Editing a minibinder against a bacterial S23 ribosomal protein

The target was a bacterial S23 ribosomal protein, with this sequence: MSTIKFHQDLKVYQKSFEVAQQIYELSKAFPKEELYSLADQIRRSSRSVTANVSEAWGKRRHEKSFIARLTDSEGEARETQTWNQFAYACNYSMKSNLTICIISIIK

The starting design was a minibinder of 88 residues: MKELKAMLRAIFAVGIPLMMNGEYAPEDFLEDVRMVVEYFIAEEDFSDDEISDLEDLIDDIEATLAAHPNFTEETAEELEDALEKLLN

Modelled complex:
Amino acid sequence: MSTIKFHQDLKVYQKSFEVAQQIYELSKAFPKEELYSLADQIRRSSRSVTANVSEAWGKRRHEKSFIARLTDSEGEARETQTWNQFAYACNYSMKSNLTICIISIIK
Amino acid sequence: MKELKAMLRAIFAVGIPLMMNGEYAPEDFLEDVRMVVEYFIAEEDFSDDEISDLEDLIDDIEATLAAHPNFTEETAEELEDALEKLLN
């Protein structure tokens, strides 16, 4: 089995990818004036969670790069939570089960 | 060991919010942790003490999930505490 794609076997990777797709679909309902602001931001940050894990794995033999990209992935997850809170406060998101809990990451 | 700890930190940071939101099964979280630990043990020459610490982490996760059939903030705090024991 190739180790190049090991991270793709992790369920957490697969679920973060699925959540980013759900965010894309839900953000289509955002008002037109949010297209290049909140919608753009939440789409970018949610996709970056998964992308940074992939990039980290590709750079795993370079310790500083590996750790830096995983740290970036963590930061993007927290950023996505903040954007989701704004979307919820504005009544844009209609599905509560896509609300990411903010307490455990912030600690 | 630094790489493994960074990977575990990422899995917890991404995975715990997903579990809180019902998007990620706690059983899958435990398996992901096992897979990552087993991968790095096979790739690196860890000491017996390091392996024992990793096994303790897995045992702590398993016990925490068994004690909390519903995933709550309390569950998340206990998982974070288990990770902190390994990181420190």

The site was mostly helical. The target offered nonpolar side chains, including F6, L10, V12, V49, W57, F66 and L70, among charged ones such as K11, K15, R60, E63 and E74. The binder met this surface mainly with its first two helices and the loop between them.

All structures and binding outcomes here are predictions from modeling, not measurements. Each mutant was made from the best design so far, called the working design, and compared with it.

Carrying D32A, the binder was predicted to bind far worse than the starting design. In the binder's second helix, D32 had rested against target L10 and K11 and hydrogen-bonded to the backbone of K11 and V12. An alanine side chain cannot accept hydrogen bonds, which probably explains why the mutant could not be placed reliably on the target. D32 stayed.

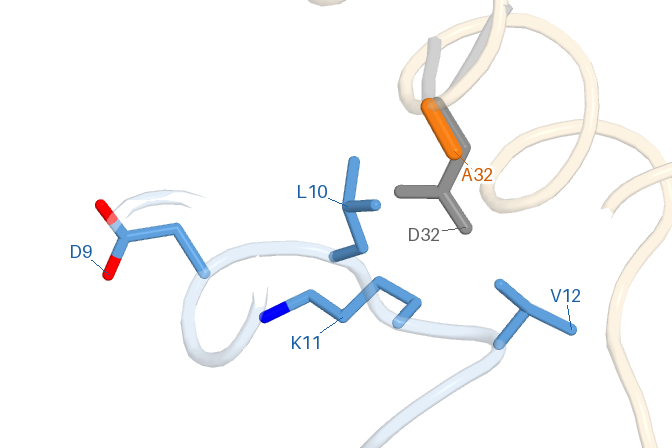
D32A laid onto the earlier pose, with the old side chain gray, the new one orange and target D9, L10, K11 and V12 blue. Each close-up shows one of several predicted models, with close polar atoms joined by dashes; only those that persist from model to model count as bonds in the text.

Against the target, the form with M35I and V36M performed worse in the model than the working design. In the second helix, M35 had reached target F6, D9 and L10, whereas the shorter, branched isoleucine reached only F6. The methionine at 36 kept valine's partners, target F6 and L10, and the binder shifted. Either lost reach or added bulk could have been responsible, and both edits were dropped.

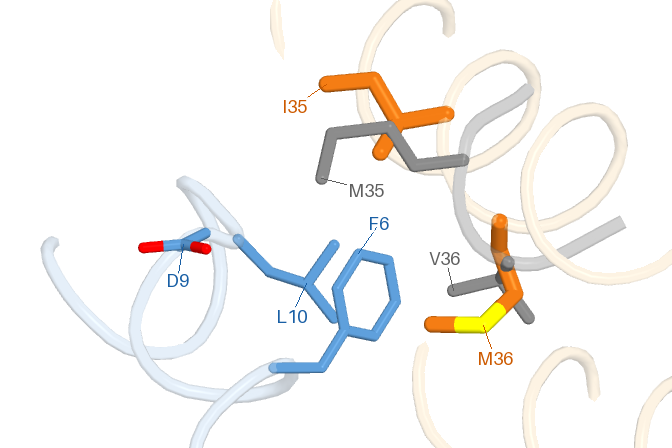
M35I and V36M beside target F6, D9 and L10.

The binder was next modified through E3S and E23D, and its predicted affinity rose sharply. In the first helix, E3 had held its negative charge close to target E63. Serine removed that likely repulsion while still touching target F66. In the loop, D23 lay against target V19 as the glutamate had. Elsewhere, binder R9 gained contact with target E74 and binder L18 with target S16, while binder N21 lost its hydrogen bond to target T99. This mutant became the working design.

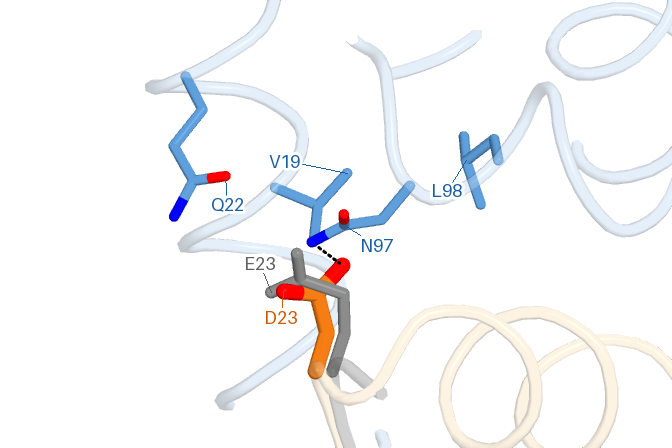
E23D with target V19, Q22, N97 and L98.

The modeled interaction between the target and the S3E mutant suffered greatly. The restored glutamate again sat near target E63, and binder R9 lost contact with target E74. Because D23 was still present, this reversal pointed to serine as the main source of the previous gain, probably through relief of an uncompensated repulsion. The working design kept S3.

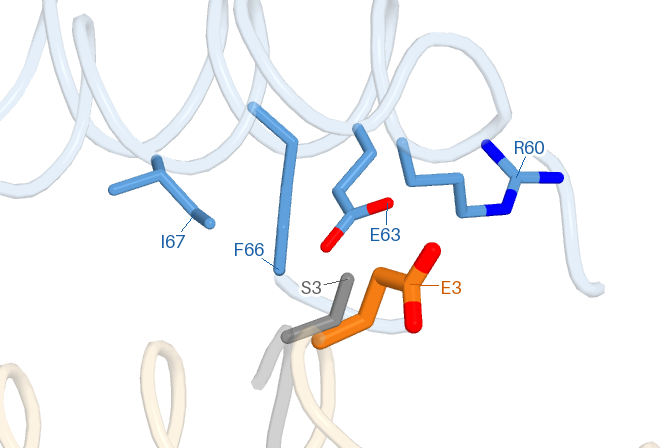
S3E with target R60, E63, F66 and I67.

With K2R and F46Y, the binder was essentially unchanged in predicted binding. Arginine at the start of the first helix preserved lysine's positive charge and its contact with target E63. Loop position 46 made no lasting contact with either aromatic side chain. These conservative edits were not carried forward.

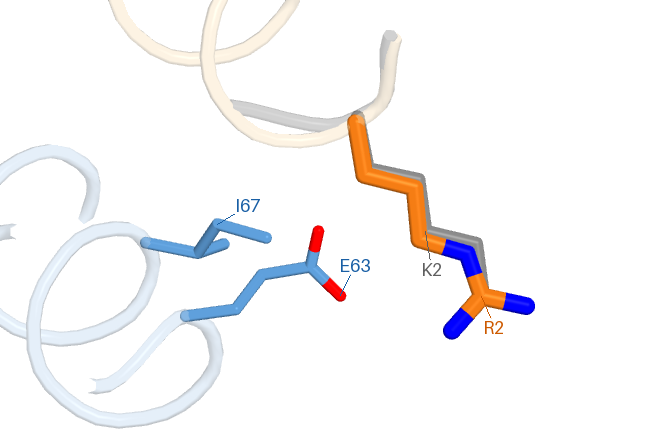
K2R beside target E63 and I67.

The form bearing A10G and P17K was predicted to perform far worse than the working design. In the first helix, A10 had touched target L70 and P17 had touched target Q81, but neither replacement held a steady contact. The binder shifted, and its A6, M7 and R9 lost contact with target I67, L70 and E74, respectively. Glycine removes a methyl group and tends to loosen helices, while lysine replaces a compact ring with a long charged chain. Either could have hurt, and neither was kept.

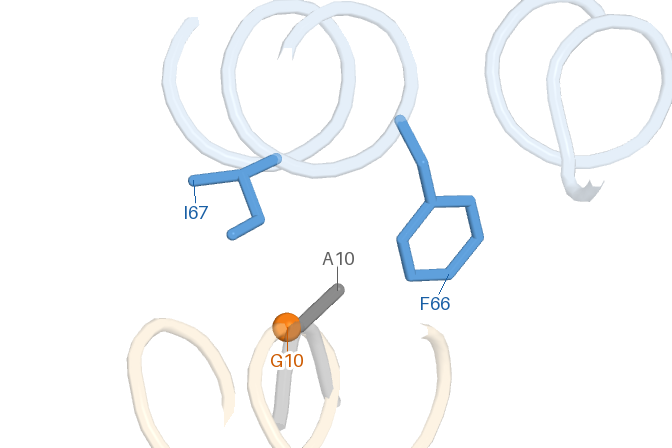
A10G near target F66 and I67, with the old binder laid onto the new pose.

When the binder was modified through Y24F, its computed affinity fell steeply. Both rings at this loop position lay against target K11, V12 and K15, so the local contacts did not explain the loss. Binder D23 traded its contact with target V19 for a backbone hydrogen bond to K15, and binder R9 and L18 parted from target E74 and S16. The tyrosine hydroxyl may have helped position the loop. Y24 stayed.

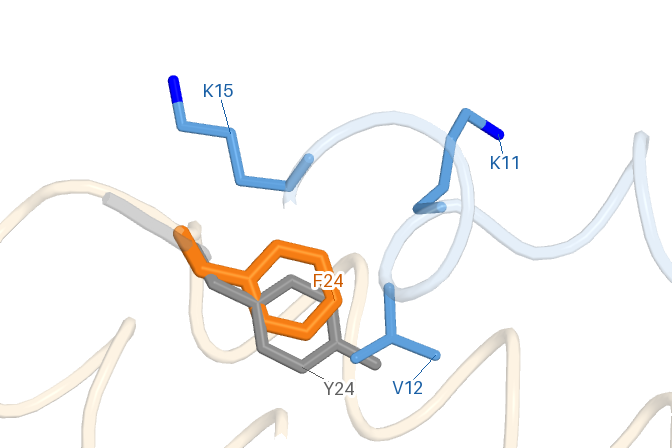
Y24F against target K11, V12 and K15.

The predicted interaction with the mutant carrying K2Y and F40I suffered badly. Y2 still touched target E63, though without a complementary charge. In the second helix, I40 lost the contact that phenylalanine had made with target F66. The binder moved, its M7 left target L70, and its R9 lost a salt bridge to target E74. Losing the aromatic ring at 40 was a plausible cause, but the edits were not separated, and both were discarded.

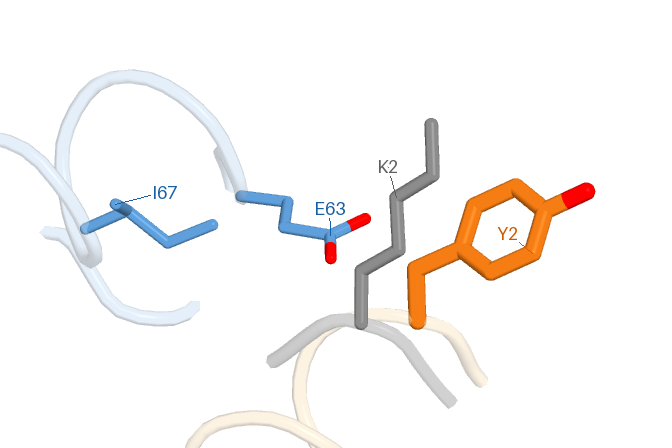
K2Y beside target E63 and I67.

Carrying P17E, the binder was severely impaired in modeled binding. Proline had sat against target Q81, whereas glutamate only grazed target T99. In the shifted pose, binder Y39 gained a hydrogen bond to target R60, but the first helix lost contacts with target L70 and E74. This patch seemed to suit a compact ring better than a flexible charged chain, and P17 was retained.

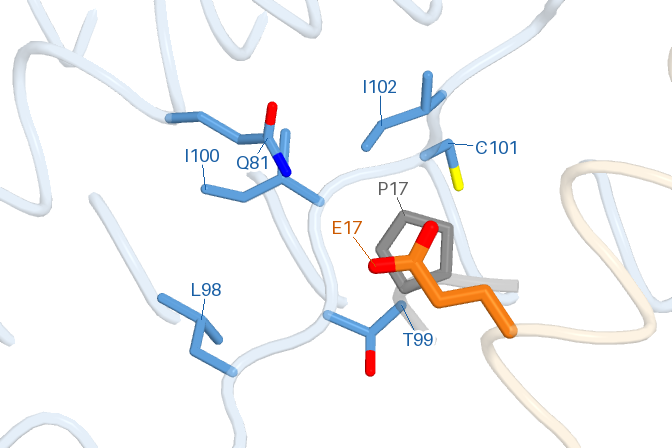
P17E with target Q81 and the stretch from L98 to I102.

Against the target, the form with G15L and D32R fared far worse in prediction than the working design. No dependable bound arrangement emerged. Arginine removed the carboxylate that had bonded to the target backbone and brought a positive charge toward target K11. Leucine added bulk in the first helix, where glycine had only brushed target V12. The result echoed D32A, although G15L may have contributed. Both edits were rejected.

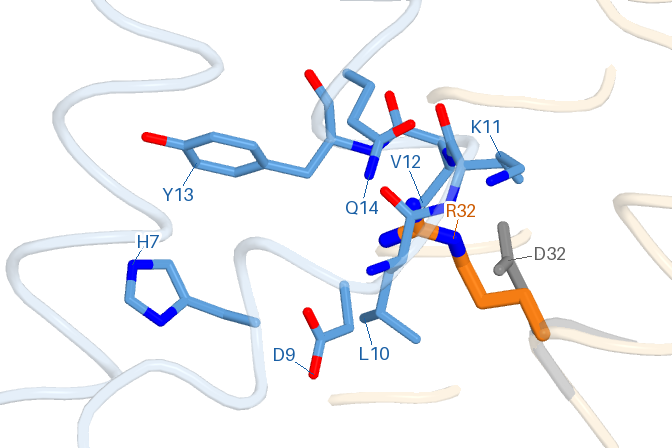
D32R laid onto the earlier pose, near target D9, L10, K11 and V12.

The binder was then altered through K2M, and its predicted affinity held about steady. Methionine made only glancing contact with target E63 and I67. Binder P17 gained target I105, while binder R9 lost contact with target E74. A positive charge at position 2 therefore seemed dispensable, even beside an acidic target residue. The working design remained as it was.

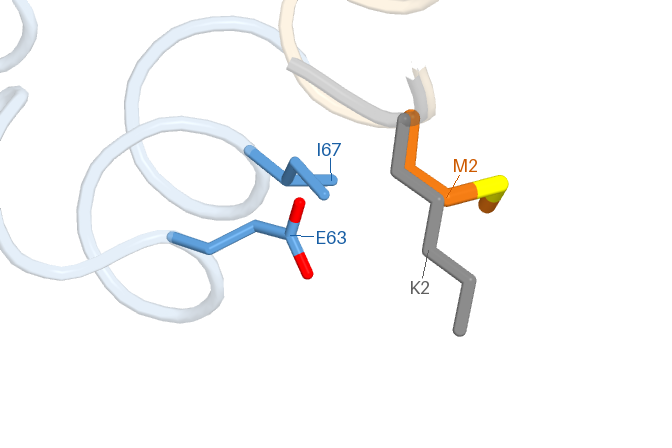
K2M beside target E63 and I67.

The computed interaction between the target and the mutant with Y24F and D28T suffered heavily. F24 kept tyrosine's partners, and T28, in the second helix, still met target K11. The losses lay in the first helix, where V14 left target V49 and L18 left target S16 and V19. Y24F alone had already been costly, so the result did not establish any harm from threonine. Neither edit was adopted.

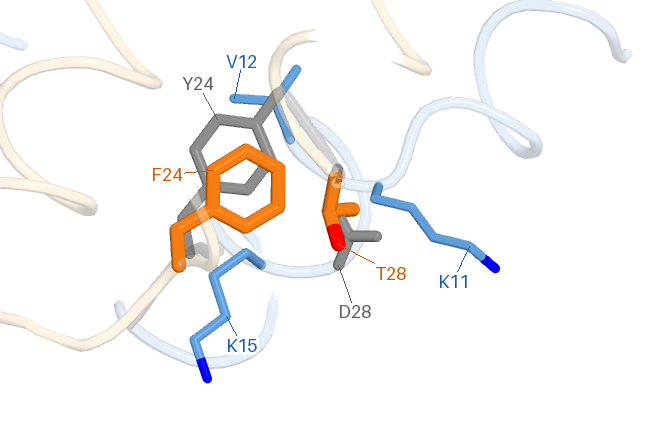
Y24F and D28T with target K11, V12 and K15.

Carrying V14I, the binder was improved in predicted binding over the working design. This first-helix residue lay against target V12 and V49 both before and after the edit. Isoleucine keeps valine's branching and adds one carbon, so it probably filled the same nonpolar space more completely. A better fit need not involve new partners. This mutant became the working design.

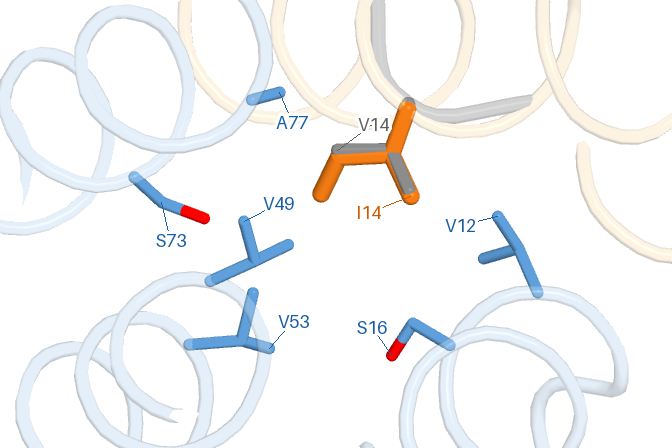
V14I among target V12, S16, V49, V53, S73 and A77.

The form with I11V and D28S performed about on a par with the working design in the model. The smaller valine in the first helix still reached target V12, and serine still reached target K11. Binder position 28 apparently did not need a negative charge beside that lysine, unless the two edits offset each other. They were not carried forward.

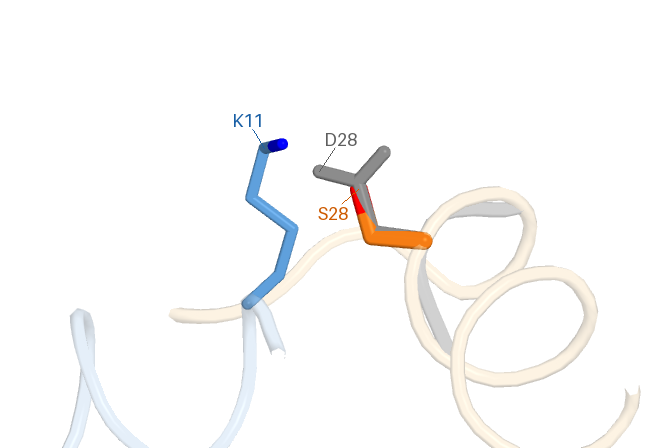
D28S beside target K11.

With the binder modified through L18M and D32F, its expected affinity dropped sharply. L18 had spanned target K15, S16 and V19, but the mutant had no trustworthy placement from which to read new contacts. Phenylalanine, like alanine and arginine, cannot reproduce aspartate's hydrogen bonds to the target backbone. That shared loss was the simplest explanation, though the effect of L18M remained unknown. Both edits were set aside.

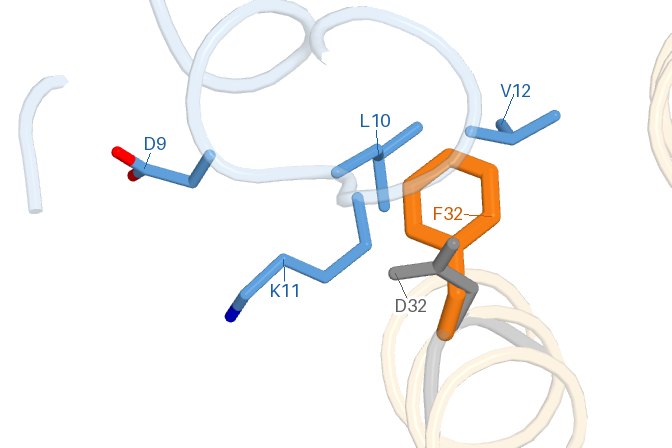
D32F laid onto the earlier pose, with target D9, L10, K11 and V12.

The modeled interaction with the P17K mutant suffered greatly. Proline had contacted target Q81 and I105, whereas lysine merely skimmed target T99 and I102. The binder shifted, and its I14 and L18 lost target V49 and V19. Since both charges had now fared poorly at position 17, the likelier cause was the loss of proline's compact shape or backbone constraint. P17 stayed.

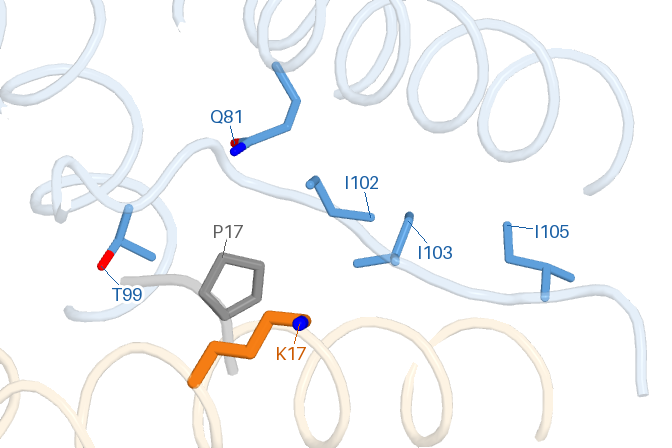
P17K with target Q81, T99, I102, I103 and I105.

Bearing E73N and A76G, the binder was about unchanged in predicted binding. Both positions lay in its fourth helix. E73 had hydrogen-bonded to target S104, while asparagine only brushed target I103, and position 76 had no stable contact in either form. That peripheral hydrogen bond apparently contributed little. The edits were not kept.

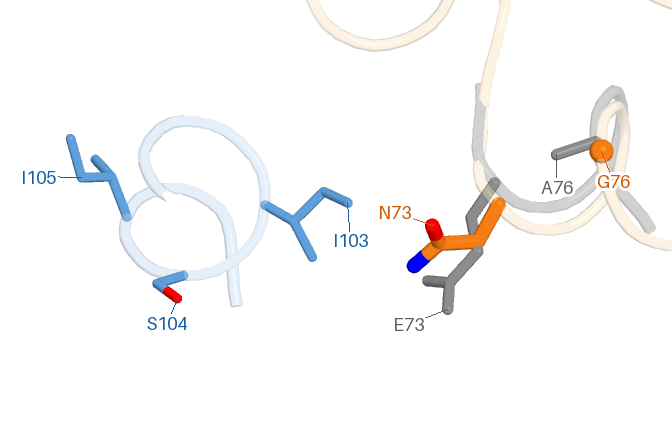
E73N and A76G with target I103, S104 and I105.

Against the target, the form with S3E and R9K was predicted to perform better than the working design. E3 again lay near target E63, but this time it also formed a salt bridge with target R60 and touched I67 as well as F66. Binder K9 stayed against target E74 without arginine's salt bridge. Binder D23 gained a salt bridge to target K95, Y39 a hydrogen bond to target R60, and A6 a contact with target L70, while binder M35 lost target F6.

The new pairing with target R60 may have offset the repulsion that made S3E costly before. However, this mutant differed from the earlier one by both V14I and R9K, so the reversal could not be assigned to a single edit. S3E and R9K were both kept.

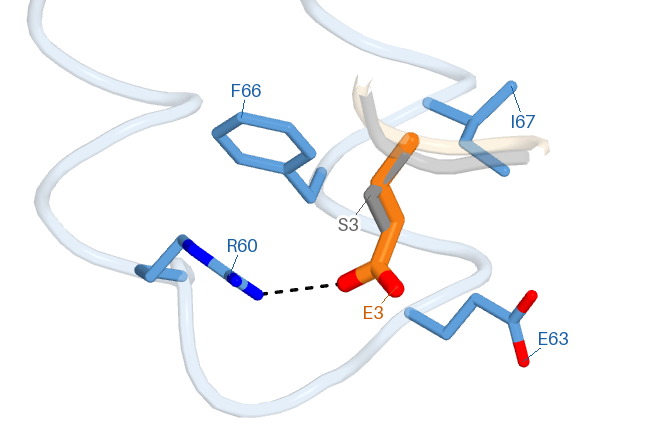
S3E among target R60, E63, F66 and I67.

That mutant was the best design overall and was predicted to bind far better than the start. With position 3 back to glutamate, its net edits were R9K, V14I and E23D: MKELKAMLKAIFAIGIPLMMNGDYAPEDFLEDVRMVVEYFIAEEDFSDDEISDLEDLIDDIEATLAAHPNFTEETAEELEDALEKLLN

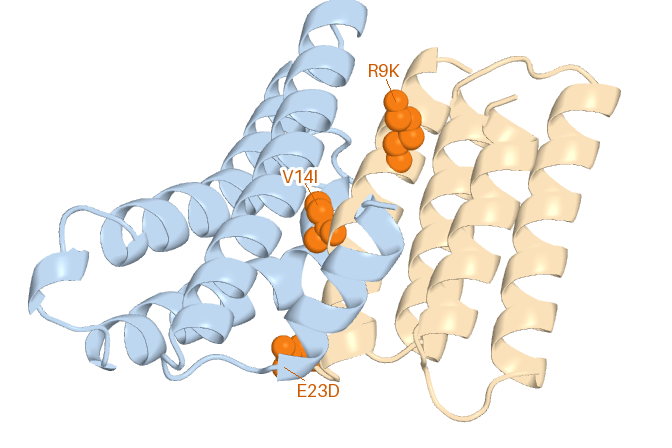
The final complex, with the target pale blue, the binder pale orange and the side chains that differ from the start as orange spheres.

Taken together, the predictions favored a nonpolar binder face with a few precisely placed polar groups. On the first helix, A6, M7 and A10 covered the target patch around I67 and L70, and L18 lay along target K15, S16 and V19. Isoleucine was preferred to valine at binder position 14, against target V12 and V49. On the second helix, M35, V36, Y39 and F40 covered target F6, L10, W57 and F66. The clearest requirements in the binder were aspartate at 32 for the target backbone at K11 and V12, proline at 17, and tyrosine with its hydroxyl at 24. Binder positions 2, 11, 28, 46, 73 and 76 tolerated at least some change.

The predictions disfavored replacing binder D32, putting a long charged side chain at 17, or reducing Y24 to phenylalanine. Paired edits also cautioned against disturbing binder A10, M35, V36 or F40. At binder position 3, beside target E63, they favored a small neutral side chain unless an acidic one could also pair with target R60.